User: The target is a HIT domain-containing protein from Alphaproteobacteria.

Target sequence: MIQSPNDFSLDPRLAGDTIPLGDFPLSRVLMMDECRYPWVILVPRRDRLIELTDLSEAETETLWGELRQTSAAIASLGTKLNVGALGNVVAQLHIHVIARTPGDPAWPGPVWGHSPRQPWPDAQARDARAAELRARLGLAAATK

Starting minibinder: MSQLKRYLEVLREYLKDAENVSFDIGDDNLLSDNWPIYISFKKGGKYYEAEITPDSVKVRERR

The predicted pose of the binder on its target:
Amino acid sequence: MIQSPNDFSLDPRLAGDTIPLGDFPLSRVLMMDECRYPWVILVPRRDRLIELTDLSEAETETLWGELRQTSAAIASLGTKLNVGALGNVVAQLHIHVIARTPGDPAWPGPVWGHSPRQPWPDAQARDARAAELRARLGLAAATK
Amino acid sequence: MSQLKRYLEVLREYLKDAENVSFDIGDDNLLSDNWPIYISFKKGGKYYEAEITPDSVKVRERR
């Protein structure tokens, strides 16, 4: 496969840890391969995007709408959401939306940095969760 | 003013040279379009949290 220098590409570390769910108008939508938490990641599809302020005002408004849609779609999978952007390890701009439940492994603290990722042990169960999240998000069936 | 526009305004005005900028917007405030919102950032080797409302920015050093 040949890619031009200006095509959007997902950072390999994000790609390696996630299952693609589809695309919103701005963002690539991913599910973290993590069985303890419902966890969606939005990655705005702009080349070399590092900081939120790299987005135009119109793109920022679009991103905010996509975050609200994602939050609404997965809120019932927990009792509280965490929404945040982190750039410490992977510099490519990406925003996490995680459904949290009292007593989950990291509760009441942040998920990131708490413990190593626990991938789904069964690919069939993982893919079923991905399909459920796609449906909640209104995304067409995606291919990797 | 939307929460994200206010957040970006604060970032440009107060945090231009900050590192490790992140935000943690509680789900209730994001979904209900409510305040405050919070950002965390590192600047000069120290960590900070900013509490943001339409009318104020309150910054405190963490640890």

All structures and outcomes here are computed predictions, untested by experiment.

Binder L4, in the first helix, rests against target T60 and W64. What does L4R do?

Model: It is predicted to be very harmful, leaving no reliable binding pose. A charged side chain probably suits this largely nonpolar patch poorly.

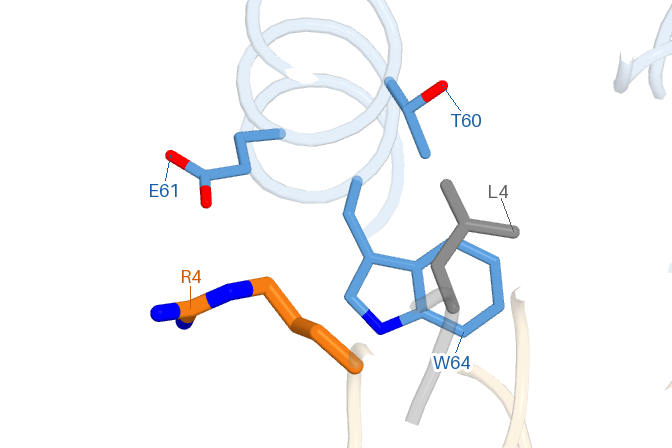
L4R overlaid on the earlier pose near target T60, E61 and W64, with the old side chain gray, the new one orange and target residues blue. These views use one predicted model apiece and draw its polar contacts as dashes; a bond that most other predictions lack is treated as absent in the text.

User: What about K5L+L31F? Binder K5 has no steady contact, while loop residue L31 touches target S71, A72 and L81.

Model: The pair is predicted to be harmful, and the pose becomes uncertain. Phenylalanine may fit leucine's site badly, though K5L could also contribute.

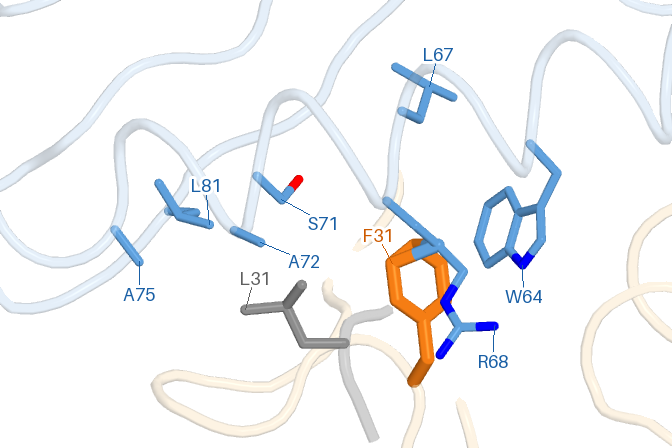
L31F near target S71, A72 and L81.

User: And L4F+L8H? Both helix leucines touch target T60, and L4 also meets W64.

Model: This variant is predicted to be harmless but no better, so the starting sequence remains the working design. F4 lies against target E61 and W64, while H8 touches S56 and E57 and hydrogen-bonds to T60. Binder D27 loses its salt bridge to target K80, perhaps offsetting the gains.

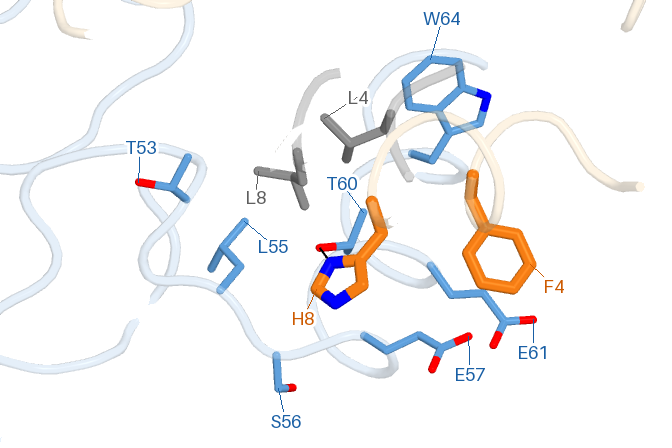
L4F and L8H near target E57, T60, E61 and W64.

User: How does R12I+F23T fare? Binder R12 has no steady contact. F23, in the first strand, touches target L52, V83, G84, A85 and I95, and pairs with A85's backbone.

Model: Severe harm is predicted, with no dependable pose. Small, polar threonine probably leaves a hydrophobic site underfilled, although neither substitution is isolated.

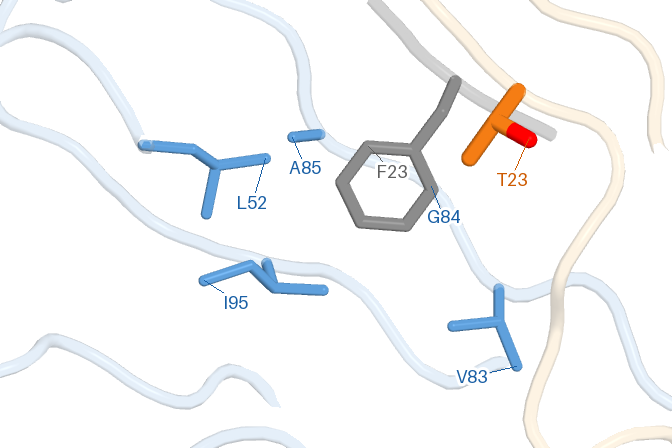
F23T overlaid on the earlier pose near target L52, V83, A85 and I95.

User: Binder N20, in a loop, only grazes target N88. What happens with N20S?

Model: It is predicted to be harmful, with no well-defined pose. So light a contact does not explain this.

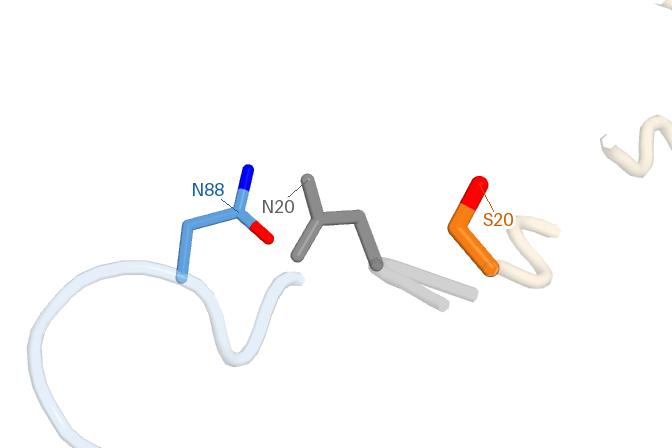
N20S near target N88.

User: What about L11A+L31E? The binder's helix residue L11 touches target T53, and L31 meets S71, A72 and L81.

Model: Together they are predicted to be harmful, and no trustworthy pose emerges. Trimming one leucine and putting charge in place of another probably both weaken nonpolar packing.

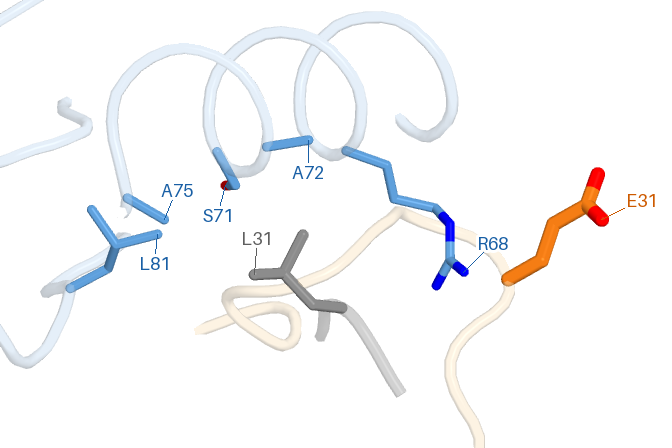
L31E overlaid on the earlier pose near target S71, A72 and L81.

User: And V21I+S22E? Binder V21 brushes target A85 just before the first strand, where S22 touches target L86.

Model: This pair is predicted to be helpful and becomes the working design. I21 reaches target L52 and T53 and makes a backbone hydrogen bond to E51, while E22 keeps the L86 contact. The larger isoleucine may seat the loop better, but the credit cannot be divided.

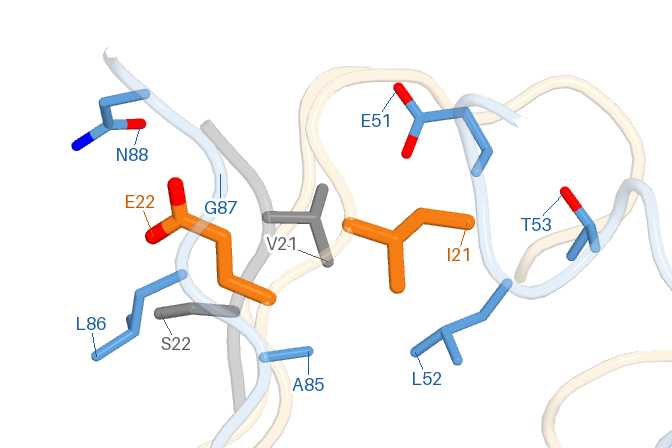
V21I and S22E near target E51, L52, T53 and L86.

User: Binder I25 pairs with the backbone of target V83. What does I25K do?

Model: The prediction is very harmful, with no credible pose. Lysine could make the same backbone bond, so the likely trouble is placing a charge near target W64 and losing a strand-favoring branched side chain.

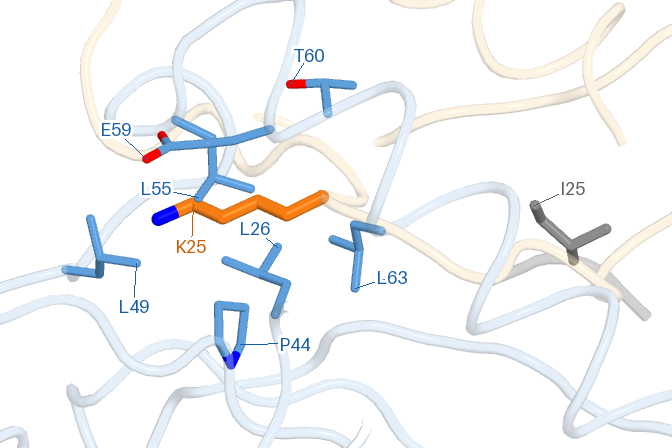
I25K overlaid on the earlier pose, with target L55, E59, T60 and L63 drawn.

User: Binder N20 now makes a backbone hydrogen bond to target E51. How about N20M?

Model: N20M is predicted to be harmful and leaves the pose unresolved. Since serine also fares worse, asparagine may support the loop's shape.

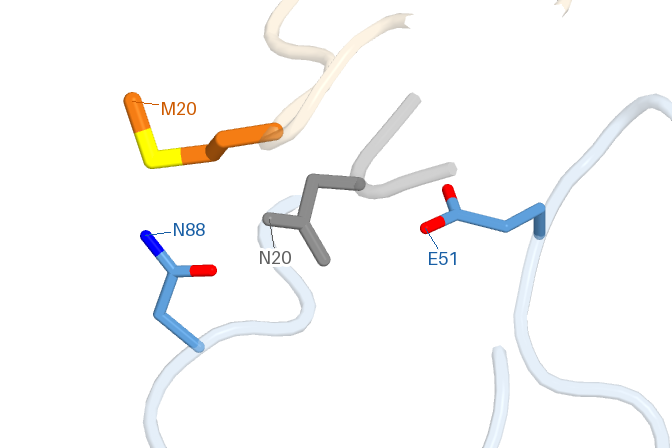
N20M near target E51 and N88.

User: What of L4A+R12Y? In the working design, L4 touches target E61 and W64, and R12 forms a salt bridge with target E57.

Model: The combination is predicted to be harmful. A4 still meets target T60, E61 and W64, and Y12 touches T53 and hydrogen-bonds to its backbone. However, the salt bridge goes, as do the bonds from binder N20 and I21 to target E51. Those losses or alanine's smaller surface may be responsible.

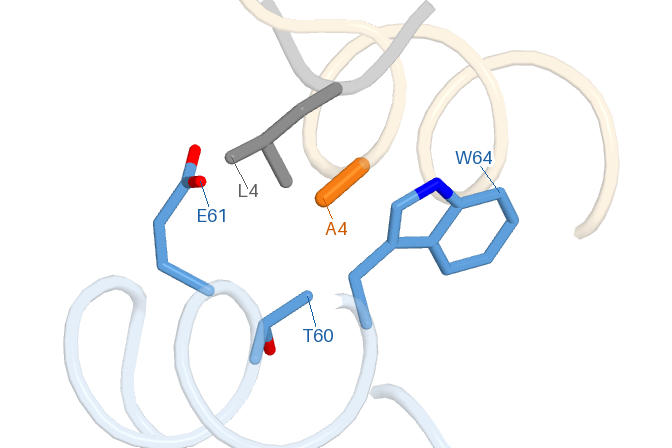
L4A near target T60, E61 and W64.

User: And N20Y+E22Q? Binder N20 bonds to target E51, and E22 rests on target L86.

Model: This variant is predicted to be harmful. Y20 reaches target L86, P110 and W112, and Q22 hydrogen-bonds to N82, but the pose shifts. The binder's helix loses contacts with target E57 and T60, including R12's salt bridge, which probably outweighs the gains.

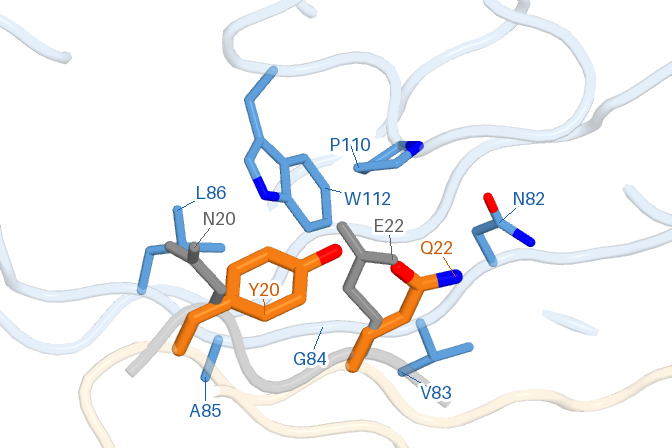
N20Y and E22Q near target N82, L86, P110 and W112, with the old binder overlaid on the new pose.

User: Binder F23 sits against target L52 and V83 to A85. What does F23M do?

Model: It is predicted to be helpful and joins the working design. M23 keeps target L52 and the A85 backbone bond, trading its other contacts for W64. Binder Q3 and I25 also gain contact with that tryptophan. Flexible, hydrophobic methionine probably lets these neighbors settle around the ring.

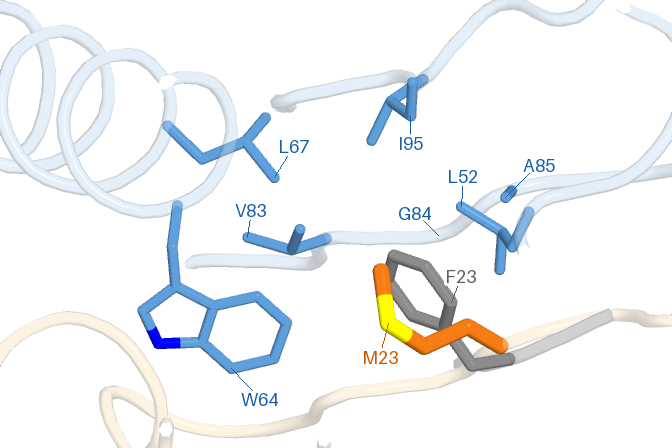
F23M near target L52, W64, V83 and A85.

User: What about D24V+D28N? In the binder, strand residue D24 skims target V83 and G84, and loop residue D28 skims K80 and L81.

Model: The pair is predicted to be helpful, and both carry forward. V24 packs against target W112, and N28 hydrogen-bonds to the backbone of target L81. Valine suits strands, and asparagine can donate a hydrogen bond where aspartate cannot, so either may contribute.

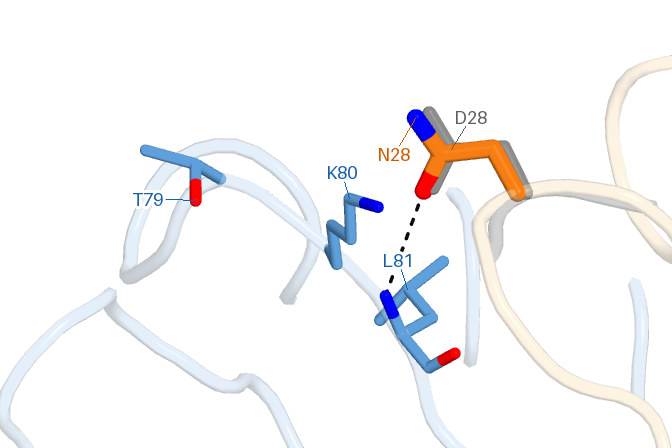
D28N near target T79, K80 and L81.

User: How does I25V+D27E fare? Binder I25 touches target W64 and pairs with V83. D27 forms a salt bridge with target K80 and pairs with L81.

Model: Though conservative, these substitutions are predicted to be harmful. The backbone bonds and salt bridge survive, but V25 misses target W64, and binder V24 loses target W112. Valine may be too short, although E27 could share the blame.

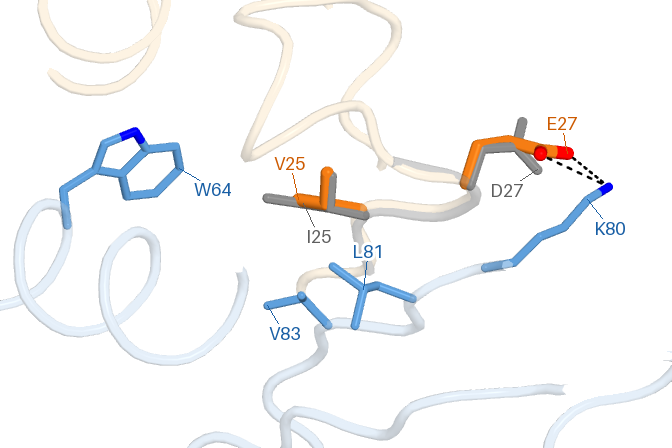
I25V and D27E near target W64, K80, L81 and V83.

User: And Y7R+M23Q? The binder's helix residue Y7 lies on target T60 and W64, while M23 touches L52 and W64.

Model: They are predicted to be very harmful, with no convincing pose. Both put polar groups where nonpolar surfaces meet target W64, a plausible cause.

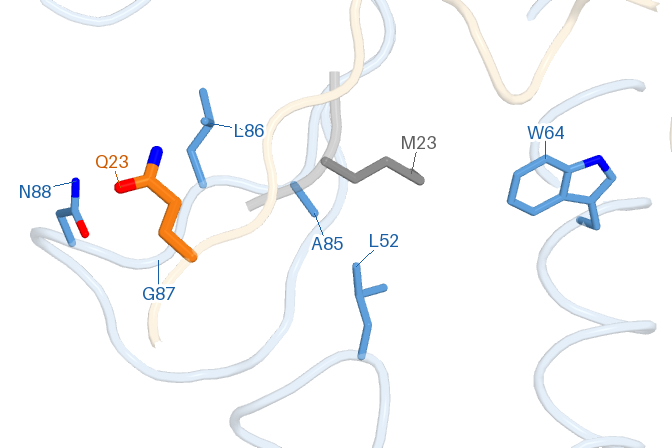
M23Q overlaid on the earlier pose near target L52, W64 and A85.

User: What about E19D+I21F? Binder E19 hardly reaches target E51, while I21 bonds to it and touches T53.

Model: This variant is predicted to be strongly harmful, and no reliable pose remains. The ring may crowd the loop's site, though an effect of E19D cannot be excluded.

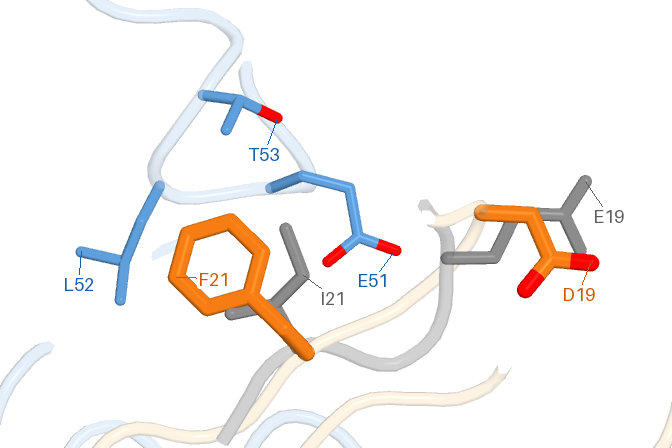
E19D and I21F overlaid on the earlier pose near target E51, L52 and T53.

User: Which design is best overall?

Model: The one carrying V21I+S22E+F23M+D24V+D28N. It is predicted to be far better than the start, with a confidently modelled interface.

Final sequence: MSQLKRYLEVLREYLKDAENIEMVIGDNNLLSDNWPIYISFKKGGKYYEAEITPDSVKVRERR

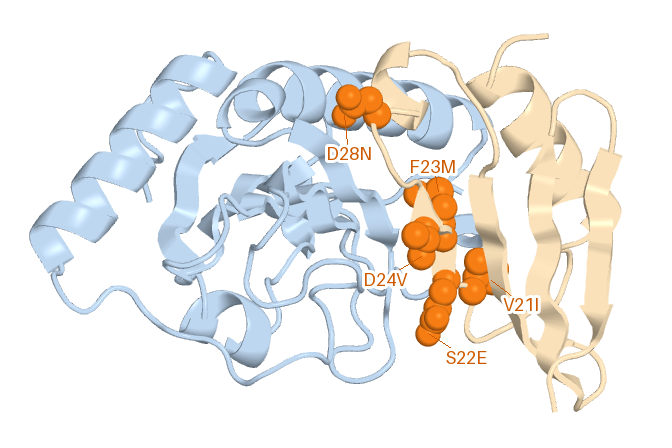
The final complex, with the target pale blue, the binder pale orange and side chains that differ from the start as orange spheres.

User: What does this target want from a binder?

Model: The predictions favor backbone pairing from binder positions 23, 25 and 27 to target A85, V83 and L81, together with hydrophobic cover for target W64. That cover includes binder L4, Y7, M23, I25 and L30, with methionine preferred to phenylalanine at 23.

Around this core, they favor keeping binder N20, L11 against target T53, L31 against A72 and L81, and the salt bridges from R12 to target E57 and D27 to target K80. Binder I21 with E22, and V24 with N28, are supported as pairs.

They disfavor arginine at binder position 4, lysine at 25 and all tested replacements of N20. Less certainly, because the evidence comes from paired substitutions, they argue against polar side chains at 23, charge at 7 or 31, aromatic rings at 21 or 31, and shorter side chains at 4, 11 or 25.